Student: Which surface of the target does this minibinder cover? The target is a fibronectin type III domain-containing protein from a Verrucomicrobiota bacterium, possibly just one domain of it.

Target sequence: MHVKQKQKSNKRFVLIIGRRRRGTVPVSGPPAAPFILGLEAASTYLRLSWADLADNEEGFRIYRRAFDDPFEVVAEVLADQTEFYDGNVDMGVVYTYYLVAFSSGVESAPSNEVSGELTLSA

Starting binder sequence: QRFGGFNMLIMGMERRGDRLFAHVRLEAISPDGKRLALRLYDIMKKTFPDSPSVSNILFQKMRRNGRTRYAVDFDVLAKDADSVVREAIEKLLQ

Structure prediction before any mutation:
Amino acid sequence: MHVKQKQKSNKRFVLIIGRRRRGTVPVSGPPAAPFILGLEAASTYLRLSWADLADNEEGFRIYRRAFDDPFEVVAEVLADQTEFYDGNVDMGVVYTYYLVAFSSGVESAPSNEVSGELTLSA
Amino acid sequence: QRFGGFNMLIMGMERRGDRLFAHVRLEAISPDGKRLALRLYDIMKKTFPDSPSVSNILFQKMRRNGRTRYAVDFDVLAKDADSVVREAIEKLLQ
């Protein structure tokens, strides 16, 4: 573990300790699971936000279910992103989300889950 | 509304004091959508790094009805949305 507190809004800002980071990073294991900070409900979208707790992920994969249906992947976002706007949702449907970080085809453990639905007022 | 291989969607608006902000989605509509959206994302990050109007530029890969779609989202002062989209698309098409 080199640095845990780095912000990953842009990979160019990753602090490098010792040797060149990309060429000397220890062998990747599964990334640390993200933590969902919130689900904002609007009239036309649900906005998911989370803390990025990993430093080796290539991106995040967002899982969603309607009501008690099985979870399915609805999106992937870049490593420096910590929010997702879901505009492909229906009024009156309760959605539940979790996400994972991923790297080299390996997923982290799942985040916590959050649920919400669109609001009527703009 | 189509702009250079993208549909423009105003996903929402939020008033903050005297300013009105839009959350805009530029969704790629071409078979080459991944490459185009990534290029557009890079162009927007480089063109508007310190803009007082444009912020929160995001790249999204979405699944919808078994289809993959790619988009660039951003927040912008509503009055500037059209000009920002035009500038970004012009640079993409150079």

Tutor: It covers an exposed sheet edge and the face beside it: the target's strand from Val73 to Leu78, another from Glu83 to Tyr85, and the loop residues Thr44, Tyr45, Gln81, Gly87 and Asn88. The binder's third strand runs along this edge, joined by residues from its other strands, a loop and its first helix. All structures and binding effects here are predictions from computer models, not measurements.

Student: Each mutant is compared with the template, the best design so far. What happens with R25Q and Y41L together?

Tutor: The mutant ranks lower. In the template, the binder's Arg25, on the second strand, hydrogen bonds to the backbone of the target's Tyr85, and its Tyr41, on the first helix, rests against the target's Leu78. Both replacements are shorter and may not reach those partners. But the mutant has no reliably modelled placement, and neither mutation can be blamed alone.

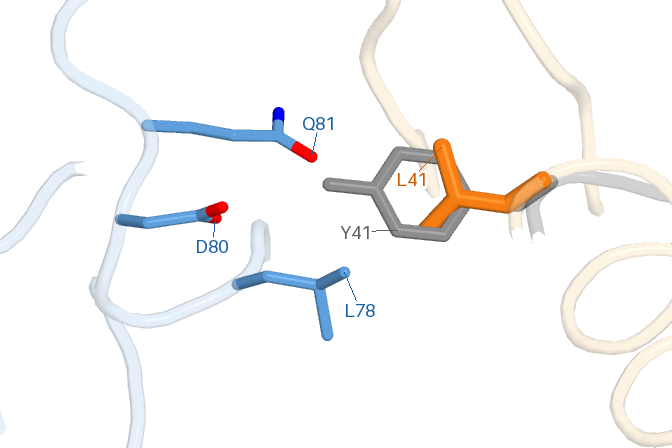
Y41L is overlaid on the template's pose near the target's Leu78, Asp80 and Gln81, with the old side chain gray, the new one orange and target residues blue. Throughout, dashed lines are the polar contacts of just the one model drawn; the text goes by what most predictions agree on, which may be fewer bonds.

Student: What about K61P, on the third strand?

Tutor: It is predicted to destabilize the complex greatly. The binder's Lys61 pairs backbone to backbone with the target's Glu76, while its side chain lies against that residue and forms a salt bridge. Proline lacks both the charge and the backbone NH, and it fits poorly within a strand. Disrupted pairing is a likely cause, though the mutant's position is too uncertain to show it.

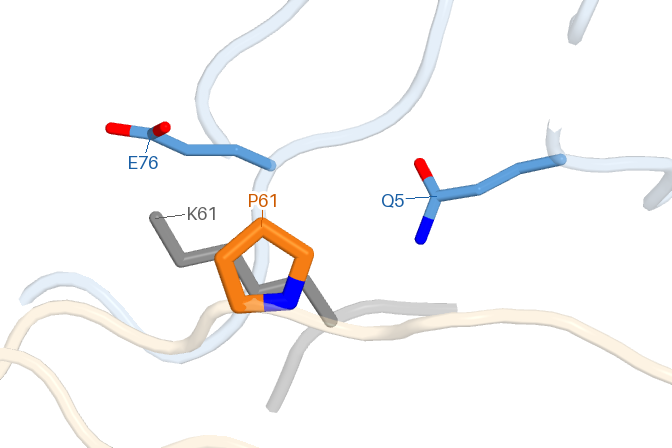
K61P is shown with the target's Gln5 and Glu76.

Student: And R63Y, further along that strand?

Tutor: The modelled interaction gets stronger. The binder's Arg63 touches the target's Val74 and pairs with its backbone. Tyrosine keeps that pairing, spreads across the target's Val73, Val74, Ala75 and Glu76, and hydrogen bonds to Glu76. A flat ring with a polar tip seems well suited to small hydrophobic residues followed by an acid. The binder's Gln60 also gains a hydrogen bond to the target's Tyr85 backbone. This mutant becomes the template.

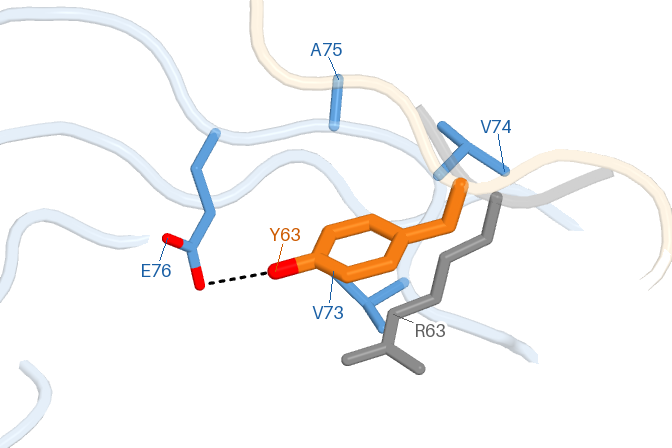
R63Y is shown with the target's Val73, Val74, Ala75 and Glu76.

Student: How does F59Q combined with Y63F fare?

Tutor: It ranks below the template. The binder's Phe63 covers the same stretch as tyrosine and keeps the backbone pairing, but without a hydroxyl it loses the hydrogen bond to the target's Glu76. Nearby, the binder's Gln59 still touches the target's Leu78, yet lacks the backbone hydrogen bond that Phe59 makes to the target's Gln81. The bond from the binder's Gln60 to the target's Tyr85 goes too. Either mutation, or both, could be responsible.

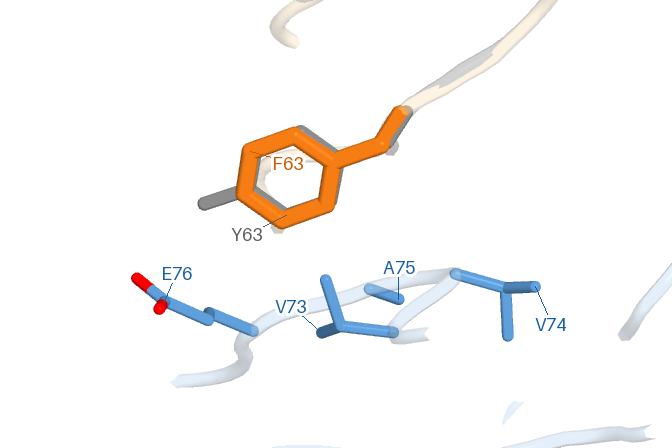
Y63F is shown with the target's Val73, Val74, Ala75 and Glu76.

Student: What do L58V and Q60R do together?

Tutor: They make the modelled interaction much weaker. In the template, the binder's Leu58 nestles among the target's Gln81, Glu83 and Tyr85, while its Gln60 touches Phe84 and bonds to the Tyr85 backbone. Valine may be too short for the first site, and arginine too long for the second. Both are guesses, since the mutations come as a pair and no dependable arrangement emerges.

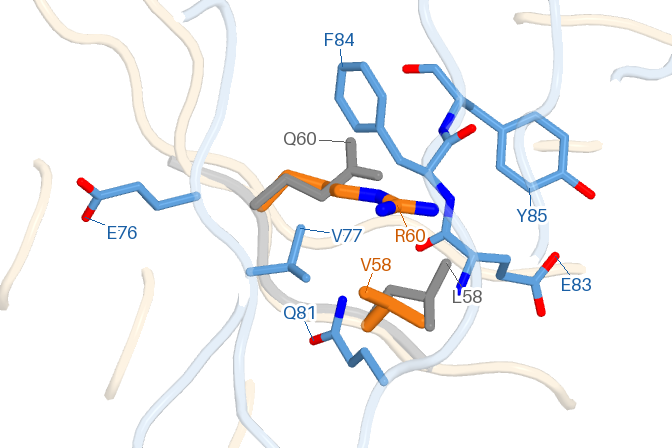
Q60R and L58V are overlaid on the template's pose, with the target's Glu76, Val77, Gln81, Glu83, Phe84 and Tyr85.

Student: Staying on the third strand, what about M62Y?

Tutor: That mutant ranks lower. The binder's Met62 only grazes the target's Val74, Ala75 and Phe84. Tyrosine makes fuller contact with Ala75, but the neighbouring binder residue, Tyr63, loses its hydrogen bond to the target's Glu76. The added bulk may disturb a useful neighbour and cost more than it gains.

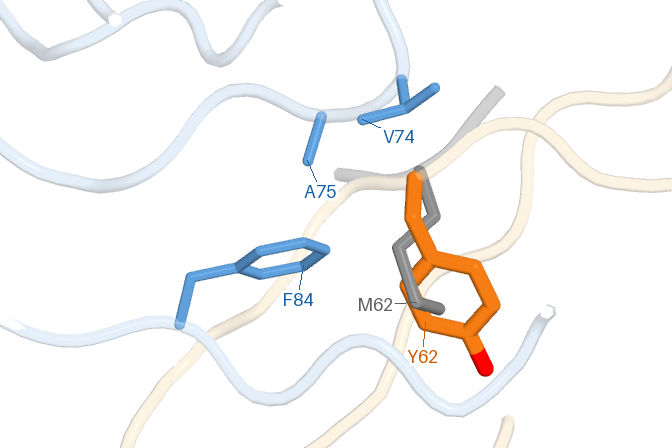
M62Y is shown with the target's Val74, Ala75 and Phe84.

Student: And N56P, in the loop leading into that strand?

Tutor: The ranking drops sharply. The binder's Asn56 hydrogen bonds to the target's Glu83. Proline has no donor to offer a carboxylate, and it restricts the loop's shape. Either effect could matter, and the model gives no trustworthy binding position to tell them apart.

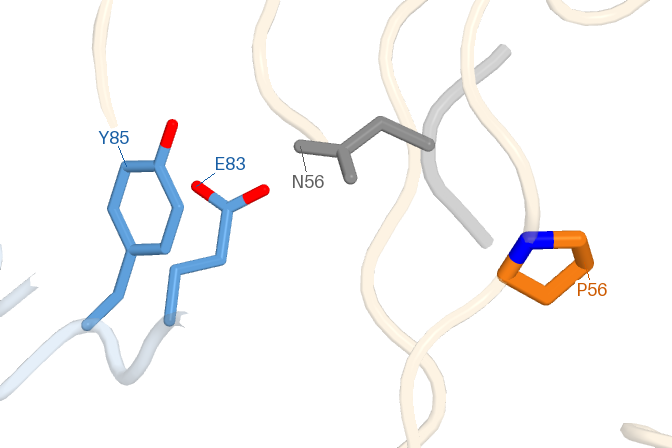
N56P is overlaid on the template's pose, with the target's Glu83 and Tyr85.

Student: What comes of pairing L9R with R64N?

Tutor: The pair is predicted to stabilize the complex. Binder position 9, on the first strand, has no consistent contact with the target as leucine or arginine. Position 64, on the third, touches the target's Asn88 as either arginine or asparagine. A compact amide may sit comfortably beside another amide, but the contacts don't explain the gain or assign it to one mutation. Both enter the template, joining R63Y.

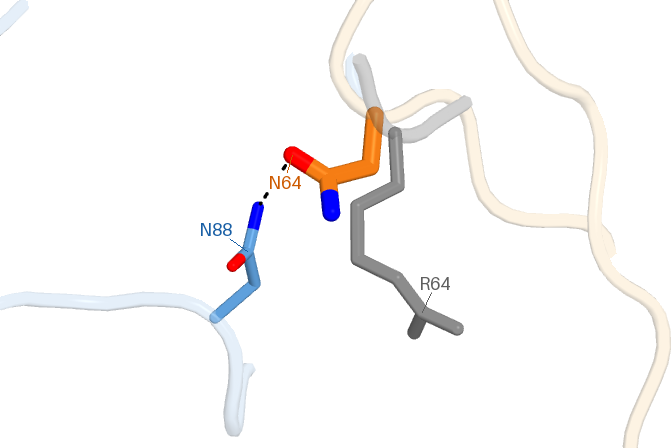
R64N is shown with the target's Asn88.

Student: How about R25K with Q60H?

Tutor: The ranking hardly moves. The binder's Lys25 only brushes the target's Tyr85, without arginine's hydrogen bond to its backbone. The binder's His60 also gives up a bond to that backbone, but lies against both Phe84 and Tyr85 of the target. Contact with those aromatic residues may offset the losses, or the bonds may contribute little. The template stays as it is.

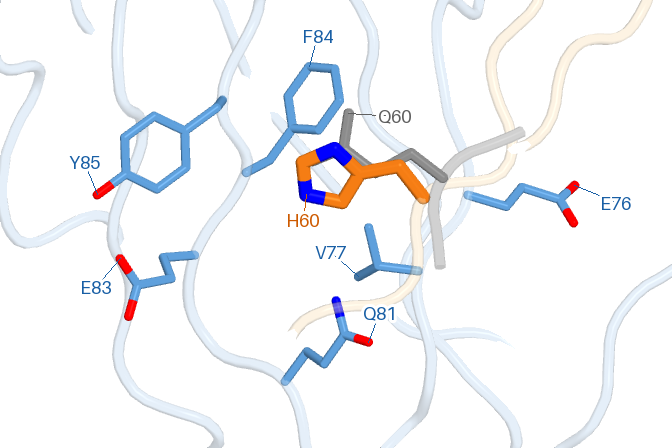
Q60H is shown with the target's Glu76, Val77, Gln81, Glu83, Phe84 and Tyr85.

Student: What does K61Q do?

Tutor: It leaves the modelled interaction about as strong as before. The binder's Gln61 loses the salt bridge and side-chain contact with the target's Glu76, but keeps the backbone pairing. Set beside the proline mutant, this suggests that an intact strand matters much more here than a positive charge. Lys61 remains in the template.

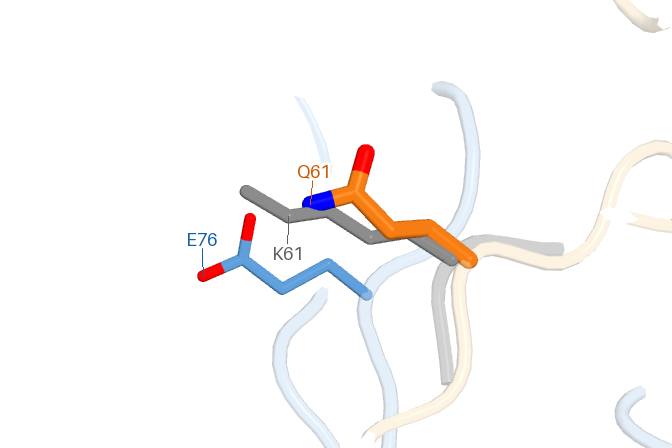
K61Q is shown with the target's Glu76.

Student: And H23E together with L58M?

Tutor: This mutant ranks far lower. The binder's His23, on the second strand, leans on the target's Tyr85, whereas glutamate gives up that contact and hydrogen bonds to the target's Tyr45. The binder's Met58 keeps leucine's partners, Gln81, Glu83 and Tyr85, while its Gln60 loses the bond to the Tyr85 backbone. Trading a ring for an acid beside an aromatic surface could be costly, but methionine might also fit less well.

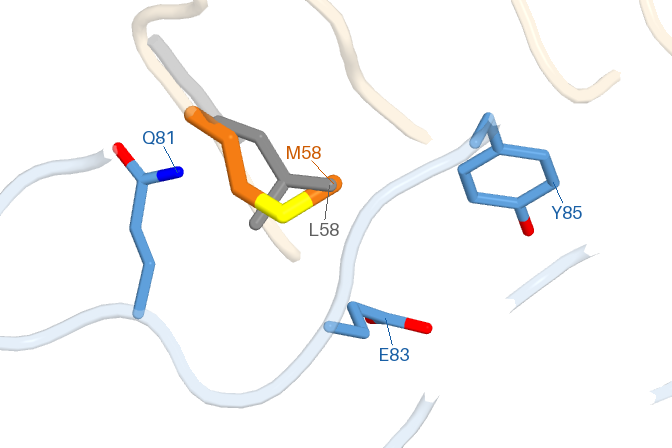
L58M is shown with the target's Gln81, Glu83 and Tyr85.

Student: What is the effect of F59D?

Tutor: It is predicted to destabilize the complex severely. The binder's Phe59 covers the target's Leu78 and makes a backbone hydrogen bond to Gln81, while aspartate holds no lasting contact. The whole binder shifts, its Gln60 loses the bond to the target's Tyr85, and its Asn64 leaves the target's Asn88. A small charged group is a poor partner for leucine, so the ring probably serves as a hydrophobic anchor. That also fits the lower rank of the mutant containing F59Q.

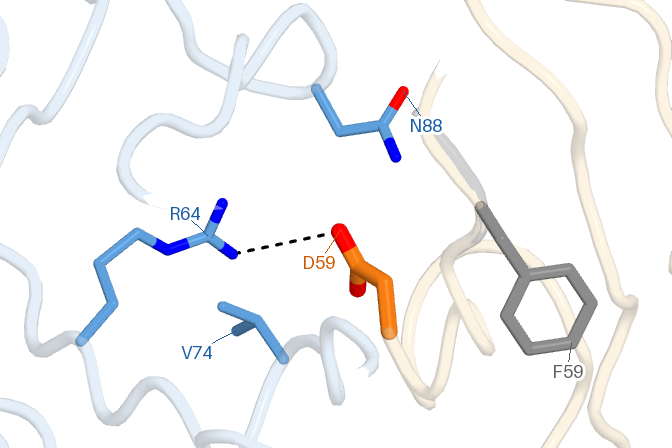
F59D is shown with the old binder overlaid on the new pose, alongside the target's Arg64, Val74 and Asn88.

Student: On the first strand, how does M11F do?

Tutor: The modelled interaction gets weaker. The binder's Phe11 keeps methionine's backbone hydrogen bond to the target's Thr44 and adds contact with Tyr45 and Tyr85. The binder's His23 now touches Tyr45 too. However, its Gln60 loses the bond to the target's Tyr85, and its Asn64 parts from the target's Asn88. The ring may gain local contact at the expense of the third strand's fit.

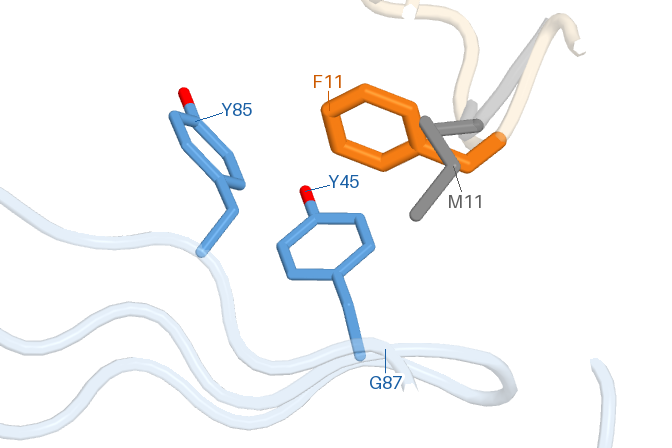
M11F is shown with the target's Tyr45, Tyr85 and Gly87.

Student: What about V24I, on the second strand?

Tutor: It ranks about level with the template, which is kept. Neither valine nor isoleucine at this binder position makes regular contact with the target. Both are branched hydrophobic residues that suit strands, so the extra carbon is probably easy to accommodate.

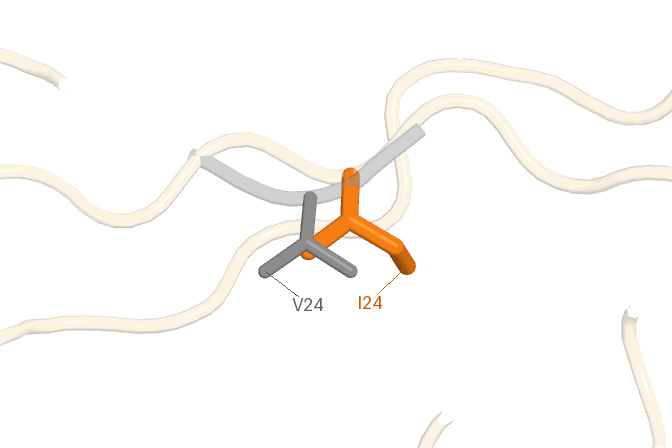
V24I is shown with no target residue close enough to draw.

Student: And K34E, on the first helix?

Tutor: It ranks higher and becomes the template. Binder position 34 has no persistent target contact with either side chain. Elsewhere, the binder's Gln60 gains contact with the target's Tyr85, and its Lys61 loses the salt bridge to the target's Glu76, another sign that the bridge is dispensable. The charge reversal may act indirectly, but the contacts leave the cause unclear.

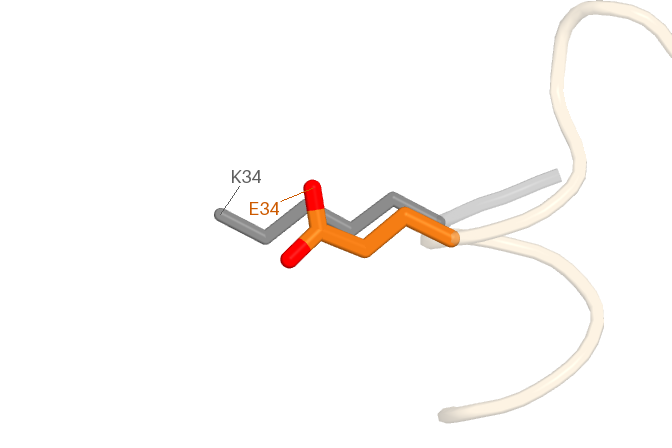
K34E is shown with no target residue near enough to draw.

Student: What happens with H23V?

Tutor: The modelled interaction weakens. The binder's Val23 still touches the target's Tyr85, and its Asp75 gains a hydrogen bond to that tyrosine, so no lost contact accounts for the result. Histidine's flat ring may simply match tyrosine better than valine does, which is consistent with the mutant containing H23E.

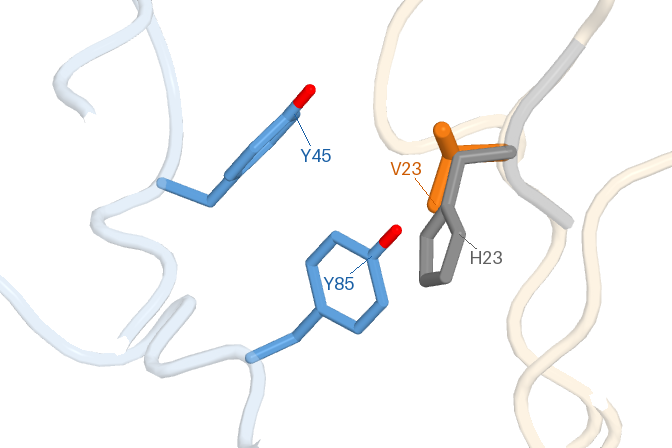
H23V is shown with the target's Tyr45 and Tyr85.

Student: Which design comes out best overall?

Tutor: The one carrying L9R, K34E, R63Y and R64N. It ranks far above the starting binder, and its interface is predicted with confidence. In this model, the binder's Asn64 also hydrogen bonds to the target's Asn88.

Final binder sequence: QRFGGFNMRIMGMERRGDRLFAHVRLEAISPDGERLALRLYDIMKKTFPDSPSVSNILFQKMYNNGRTRYAVDFDVLAKDADSVVREAIEKLLQ

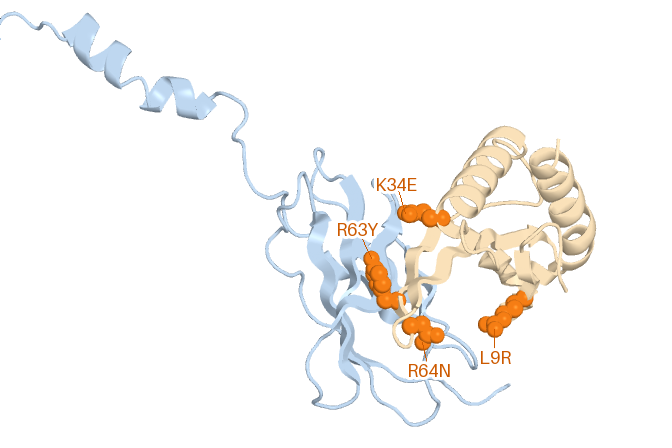
The whole final complex is shown with the target pale blue, the binder pale orange and the side chains that differ from the start as orange spheres.

Student: So what does this target want from a binder?

Tutor: The predictions favor a strand that pairs with the target's Val74 and Glu76 through the backbone of binder positions 63 and 61. Position 63 does well with tyrosine, whose ring covers the edge and whose hydroxyl can reach Glu76, while 61 accepts lysine or glutamine. Position 59 favors a large hydrophobic ring against the target's Leu78, which the binder's Tyr41 also touches.

Around the target's Tyr85, the best design keeps binder residues His23, Arg25, Leu58 and Gln60, although lysine at 25 with histidine at 60 does about as well. Small amides at binder positions 56 and 64 meet the target's Glu83 and Asn88. Arg9 and Glu34 are carried along without a clear structural explanation.

The models argue against proline at binder positions 56 and 61, an acid at 59, valine at 23, and bulky rings at 11 and 62, where new contacts come with the loss of existing ones.